Researcher: The binder covers a mostly helical surface of the addiction module toxin RelE from the Microgenomates group, along with a neighbouring strand.

The target sequence is MLKIKRKGTFNTQYRNLTQESPESIGVIDSQVRLFAKNPKDTRVKNHLLKRKLKGKWAFSITDDIRIVYEWQAKNTVRFLRIGPHTTAYKDKGLQSKT

The starting design, a 66-residue minibinder, is MMTLQQVENAYEVYIQFKDQYEEERRNAGGSPEELREVAELYETMLFFGRYFAKALAEFREQEAAQ

Co-folded model of the target and the binder:
């Protein structure tokens, strides 16, 4: 199984999702377990990202919700973001410029 | 309705954050940024710990009603 580390932004987003939709905790955990056992499992739709997120990866929690992550070592990933794919791929959702 | 699987999922998420918190706390230096990140991880661990405790209590209450 992969070792998973989590960044502070991801943690905040996860808490927000759980508070907004408490049932999401089970859906998120289920998909994370599939990913951790086998990141090539077709059910998680894992893929390499391009453009501004070049070198990052994403996999699906639902049809809309994604986790964006990066590899830190052969068996270790760091989760960076979780949220709707429309904001996960747009820089506007992460306003860190000011 | 709270299922046993949902209680187990909540526990697992709590443990994931607890393990990460303990590792990050051990590895943190003294910088304000590192300390802030450890503190946020601690609060996230506590959030999911409270969520797990509520899920477990709800599950037991449902069983007692049967």
């Amino acid at each position: 199984m992969l070792k998973i580390k989590r960044k502070g932004t991801f943690n905040t987003q996860y808490r927000n999702l759980t508070q907004e939709s408490p049932e999401s905790i089970g859906v998120i955990d289920s998909q994370v377990r599939l990913f951790a056992k086998n990141p090539k499992d077709t059910r998680v739709k894992n893929h390499l990202l391009k453009r501004k997120l070049k070198g990052k990866w994403a996999f699906s929690i639902t049809d809309d919700i994604r986790i964006v992550y990066e590899w830190q070592a052969k068996n270790t990933v760091r989760f960076l973001r979780i949220g709707p794919h429309t904001t996960a791929y747009k820089d506007k959702g992460l306003q860190s410029k000011t | 309705m709270m299922t046993l699987q949902q209680v187990e999922n909540a526990y697992e998420v709590y443990i994931q954050f607890k393990d990460q918190y303990e590792e990050e706390r051990r590895n943190a230096g003294g910088s304000p940024e590192e300390l802030r990140e450890v503190a946020e991880l601690y609060e996230t661990m506590l959030f999911f710990g409270r969520y797990f405790a509520k899920a477990l209590a709800e599950f037991r209450e449902q069983e007692a009603a049967q």

How do they fit together?

Modeller: Binder helix 1 runs from the target's strand to its D29 and R33, while helix 2 lies against the target helix bearing N11, R15 and T18. All structures and outcomes here are computed, reflecting the predicted quality of the interface without support from experiment.

Researcher: With the start as the running best, what does F17N do in binder helix 1?

Modeller: Predicted binding is about the same. The ring packs against target R6, N11 and Y14, whereas asparagine hydrogen-bonds to R6. Other helix 1 contacts drop away, but binder E37 gains a salt bridge to target R78, perhaps compensating. F17 stays.

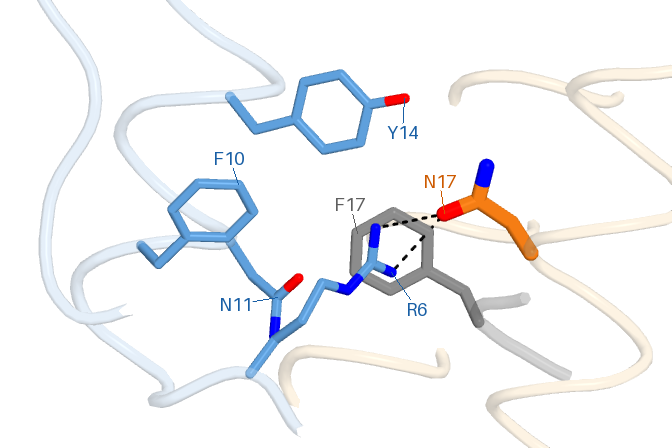
F17N beside target R6, F10, N11 and Y14, with the old side chain gray, the new one orange and target residues blue. These views use one predicted model apiece and draw its polar contacts as dashes; some don't hold up in repeat predictions, and the text doesn't count them.

Researcher: And T44D, in helix 2?

Modeller: This mutant is a far poorer predicted binder. Threonine rests against target N11 and R15 and hydrogen-bonds to R15. With aspartate there is no reliable placement, so a nearby arginine seems insufficient reason to add an acid.

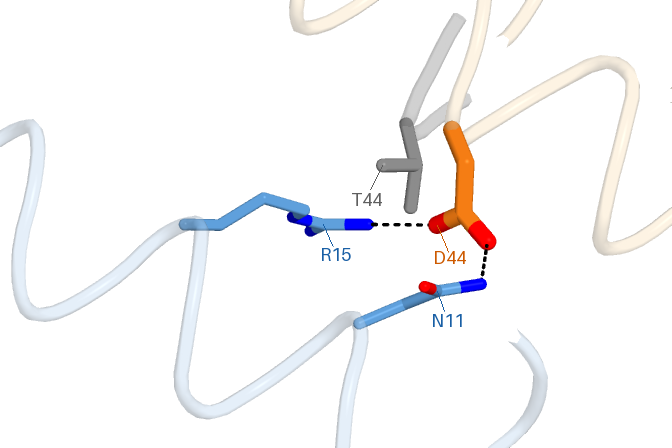
T44D with target N11 and R15.

Researcher: What about F47I, one turn along?

Modeller: It is expected to reduce affinity sharply. Phenylalanine lies across target R15, T18 and Q19, and the mutant cannot be positioned with confidence. Isoleucine is hydrophobic too, but its shorter, branched shape may cover that patch poorly.

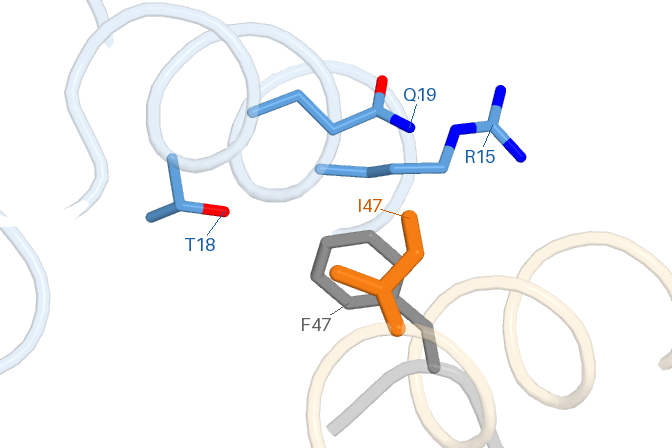
F47I with target R15, T18 and Q19.

Researcher: How does F47D compare with the running best?

Modeller: Predicted binding is much weaker, and the bound arrangement is uncertain. Aspartate could in principle pair with target R15, but probably cannot replace the ring's broad packing.

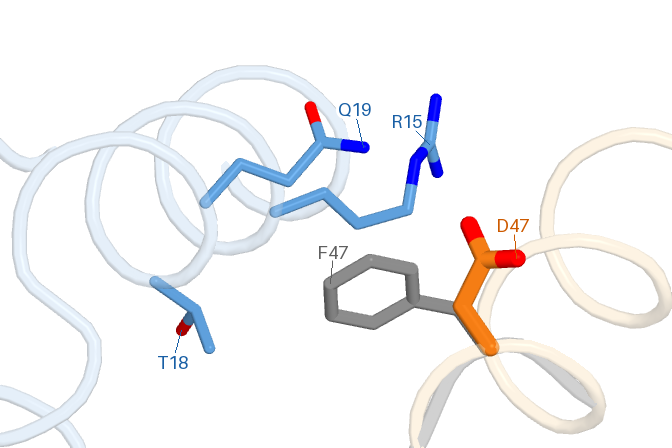
F47D laid onto the earlier design's pose, near target R15, T18 and Q19.

Researcher: Back in helix 1, what does F17H do?

Modeller: It is expected to hurt badly. No dependable pose remains once histidine replaces the ring against target R6, N11 and Y14. Since asparagine is tolerated here, polarity alone cannot explain this.

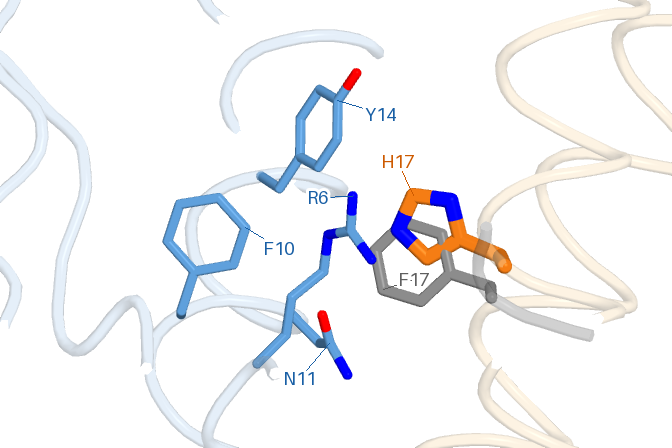
F17H among target R6, F10, N11 and Y14.

Researcher: And histidine in helix 2, with F47H?

Modeller: Expected affinity hardly changes. Histidine keeps the packing against target R15 and Q19 and hydrogen-bonds to T18, although binder V13 and Q16 lose some contacts. A flat ring may be what this patch needs. The start remains the running best.

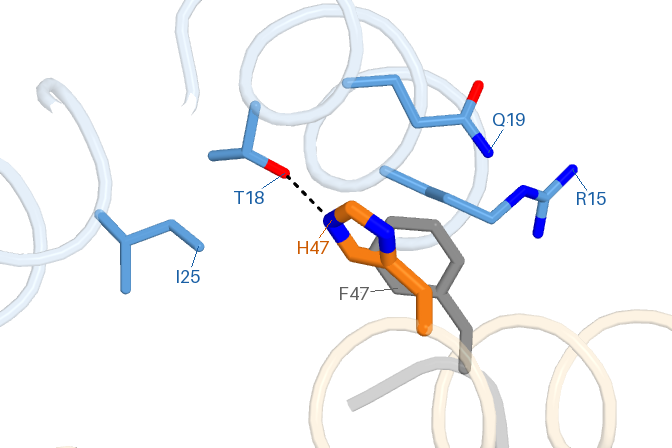
F47H with target R15, T18, Q19 and I25.

Researcher: What happens with E40N, earlier in helix 2?

Modeller: The modelled interface improves greatly. Glutamate only grazes target G8, T12 and R15. Asparagine settles against G8, hydrogen-bonding to its backbone and to N11 and T12. The shorter amide both donates and accepts hydrogen bonds, which probably suits this polar patch. Binder E37 also gains a bond to the G8 backbone, while V13 and Q16 lose some packing. This mutant becomes the running best.

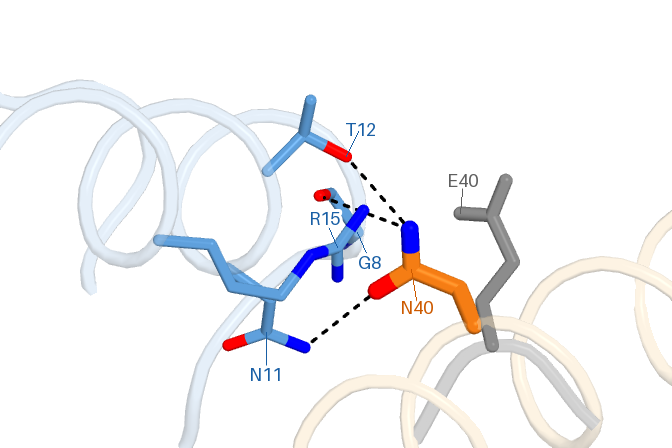
E40N beside target G8, N11, T12 and R15.

Researcher: With N40 carried forward, how does F47E fare?

Modeller: It is a much poorer predicted binder, with no trustworthy pose. Glutamate reaches further than aspartate, but likewise lacks the flat face that phenylalanine offers target R15, T18 and Q19.

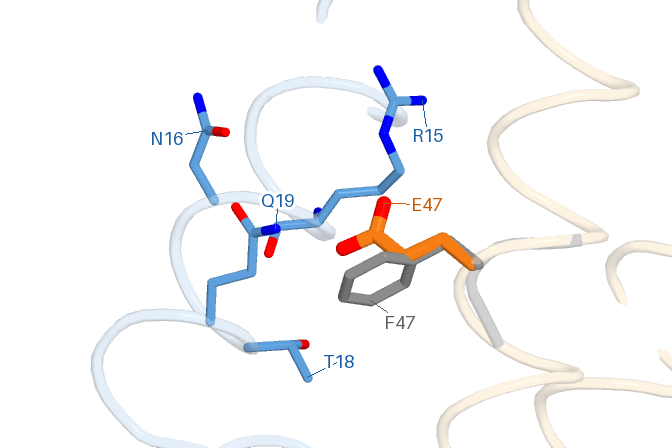
F47E laid onto the earlier design's pose, near target R15, N16, T18 and Q19.

Researcher: What about E37V, near the start of helix 2?

Modeller: The modelled interface deteriorates markedly. Valine loses glutamate's hydrogen bond to the target G8 backbone and finds no lasting contact. Binder Y51 gains packing, but F17 and Q20 lose contacts, suggesting that E37 helps seat both helices.

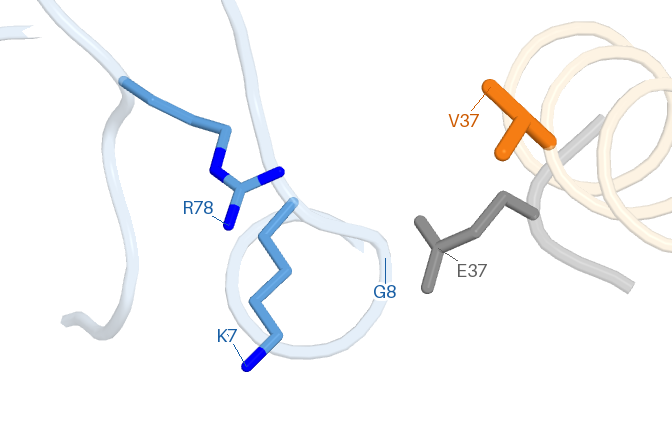
E37V with target K7, G8 and R78.

Researcher: And E12Y, in helix 1?

Modeller: Predicted binding stays level, and the mutation is not kept. Glutamate forms a salt bridge with target R33 but sits near the like charge of D29. Tyrosine packs against both, perhaps offsetting the lost bridge and the contacts that binder V13, Q16 and Q20 give up.

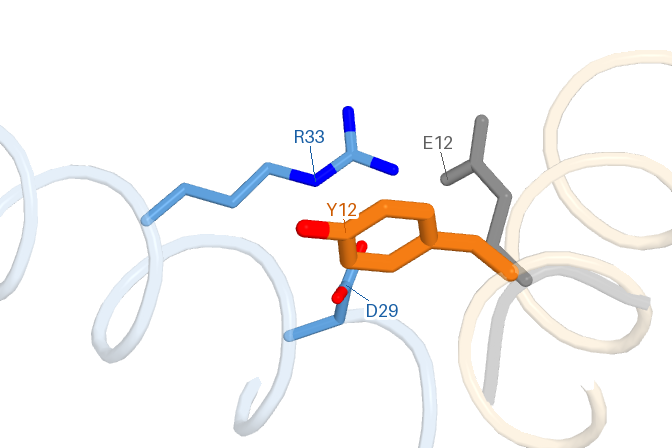
E12Y beside target D29 and R33.

Researcher: What does Y51H do in helix 2?

Modeller: It is expected to reduce affinity greatly. Tyrosine leans on target P22 and I25, and with histidine the binder's placement becomes unclear. The smaller, more polar ring may cover those nonpolar side chains less well.

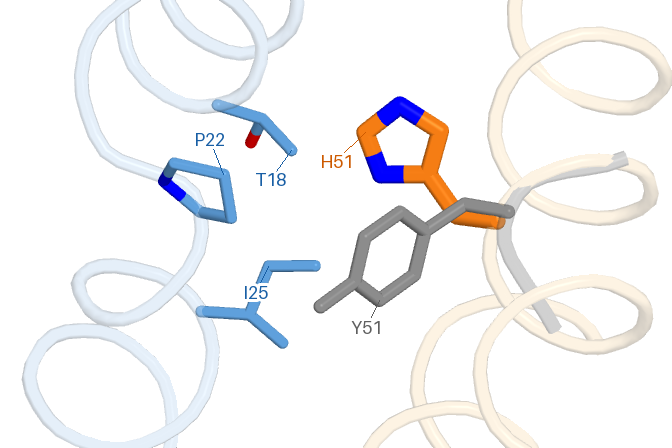
Y51H laid onto the earlier design's pose, near target T18, P22 and I25.

Researcher: How about Q20W, where helix 1 meets the target's strand?

Modeller: Predicted binding is far weaker. Glutamine packs against target K5 and R6 and hydrogen-bonds to both the backbone and side chain of R6. Tryptophan yields no convincing complex, plausibly because it is bulky and cannot reproduce the amide's bonding.

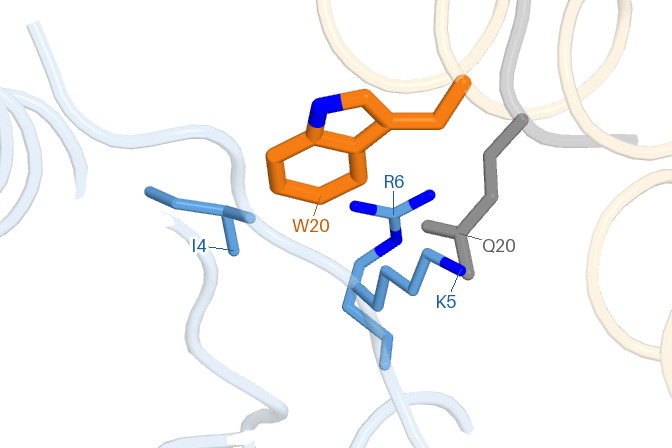
Q20W with target I4, K5 and R6.

Researcher: And Q16G, one turn back?

Modeller: This is expected to hurt. Glutamine links target R6 and D29 through hydrogen bonds, whereas glycine scarcely reaches R6 and may loosen the helix. Binder N40 also loses its bonds to target G8 and T12, though binder F48 and Y51 gain packing.

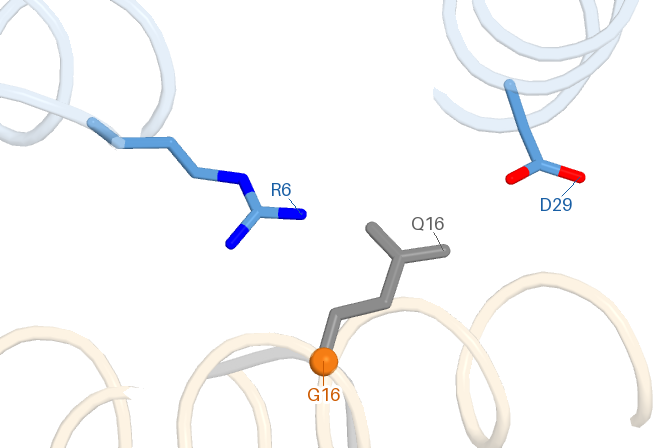
Q16G with target R6 and D29.

Researcher: What does F47H do now that the binder has N40?

Modeller: Here the modelled interface deteriorates severely. Histidine again packs against target R15 and Q19 and bonds to T18. Elsewhere, binder N40 gains a bond to R15, but V13 leaves target Y14, and Q20 loses its packing and backbone bond with target R6. Those distant losses may matter, since the local contacts do not explain why the two backgrounds differ.

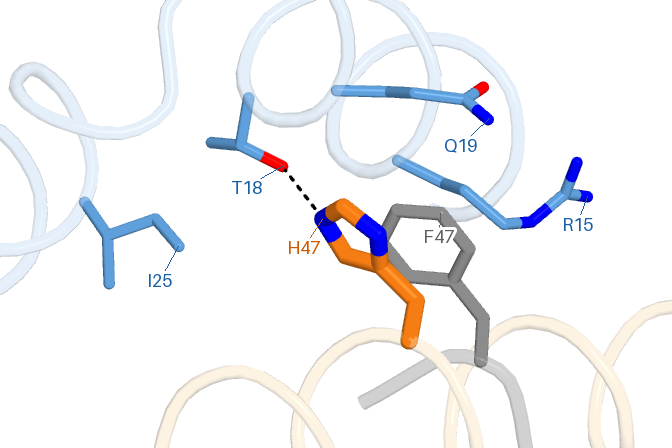
F47H beside target R15, T18, Q19 and I25.

Researcher: And T44D on this background?

Modeller: Once more, predicted binding is much weaker, with no reliable pose. Threonine's small, neutral side chain seems to fit against target N11 and R15 better than aspartate in either background.

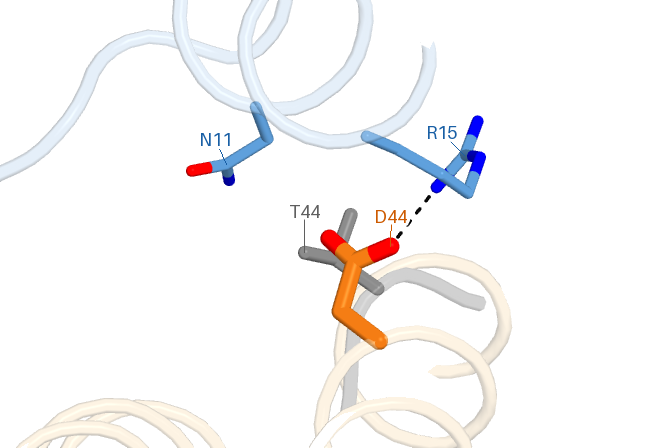
T44D beside target N11 and R15.

Researcher: What does E12D do in helix 1?

Modeller: It is expected to enhance affinity. Both acids form a salt bridge with target R33 and lie near D29, so the contacts do not explain the gain. The running best is now E40N+E12D.

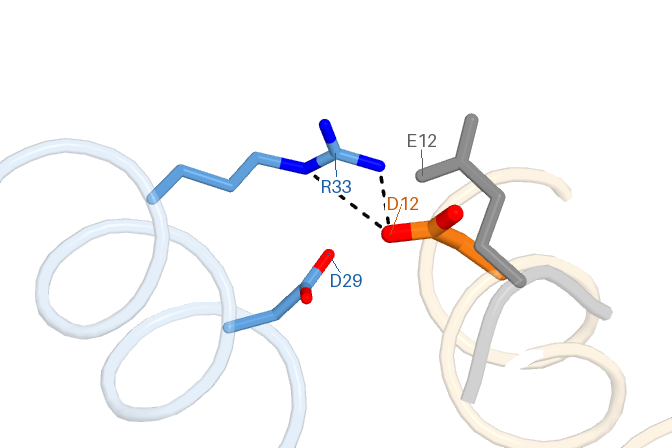
E12D with target D29 and R33.

Researcher: How about A10R, in the same helix?

Modeller: This mutant is a better predicted binder. Alanine only brushes target I25, while arginine packs against it, probably using the hydrocarbon part of its long side chain. Binder Y51 gains contact with target T18, and binder N9 leaves target G26. A10R joins the running best.

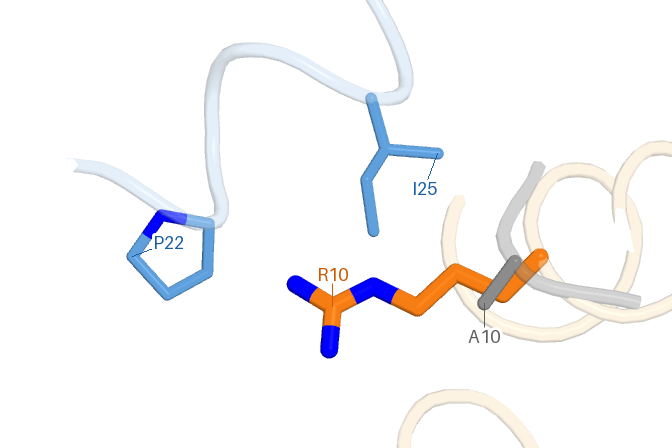
A10R near target P22 and I25.

Researcher: And S31D, in the binder's loop?

Modeller: Expected affinity is essentially unchanged. Neither serine nor aspartate makes steady contact with the target, which probably explains why. S31 stays.

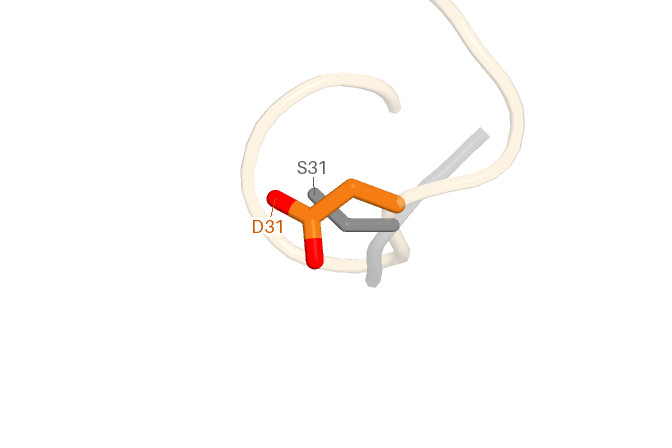
S31D, with no target residue close enough to draw.

Researcher: What about D12N, in helix 1?

Modeller: Predicted binding is comparable, so D12 stays. Asparagine trades the salt bridge for packing against target R33, and binder N9 returns to target G26. As with tyrosine, the charge appears dispensable.

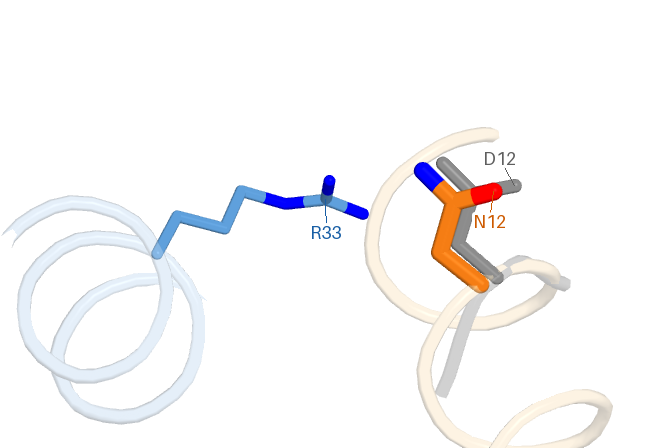
D12N beside target R33.

Researcher: Which design is best overall?

Modeller: E40N+E12D+A10R, a far better predicted binder than the start, with a confidently modelled interface.

Its sequence is MMTLQQVENRYDVYIQFKDQYEEERRNAGGSPEELREVANLYETMLFFGRYFAKALAEFREQEAAQ

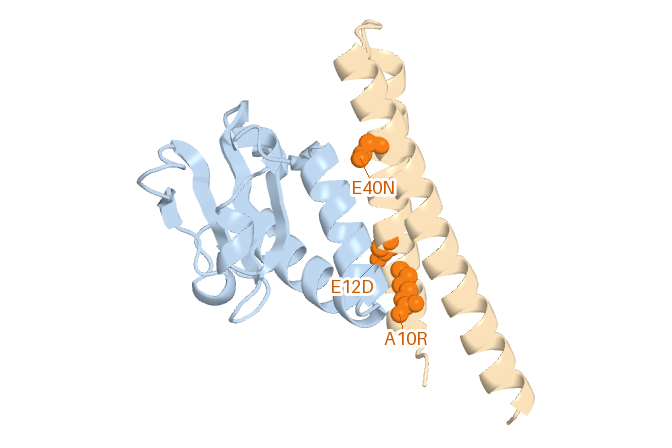
The whole final complex, target pale blue and binder pale orange, with the side chains changed by E40N+E12D+A10R as orange spheres.

Researcher: What does this target want from a binder?

Modeller: On helix 2, the predictions favor hydrogen bonding at one end and aromatic packing at the other. Binder N40 fits target G8, N11 and T12, supported by E37, with T44 against target N11 and R15. Binder F47, F48 and Y51 then cover the target from Y14 to I25, although no mutant tests F48.

On helix 1, they favor the amides of Q16 and Q20 around target R6, F17 against target R6 and Y14, and the reach of R10 to target I25. Binder position 12 is more tolerant, with aspartate ahead of glutamate and asparagine about level with aspartate.

They argue against aspartate at binder position 44, acids or isoleucine at 47, valine at 37, glycine at 16, tryptophan at 20 and histidine at 17 or 51. Histidine at 47 is tolerated in the starting design, but is expected to hurt greatly alongside N40.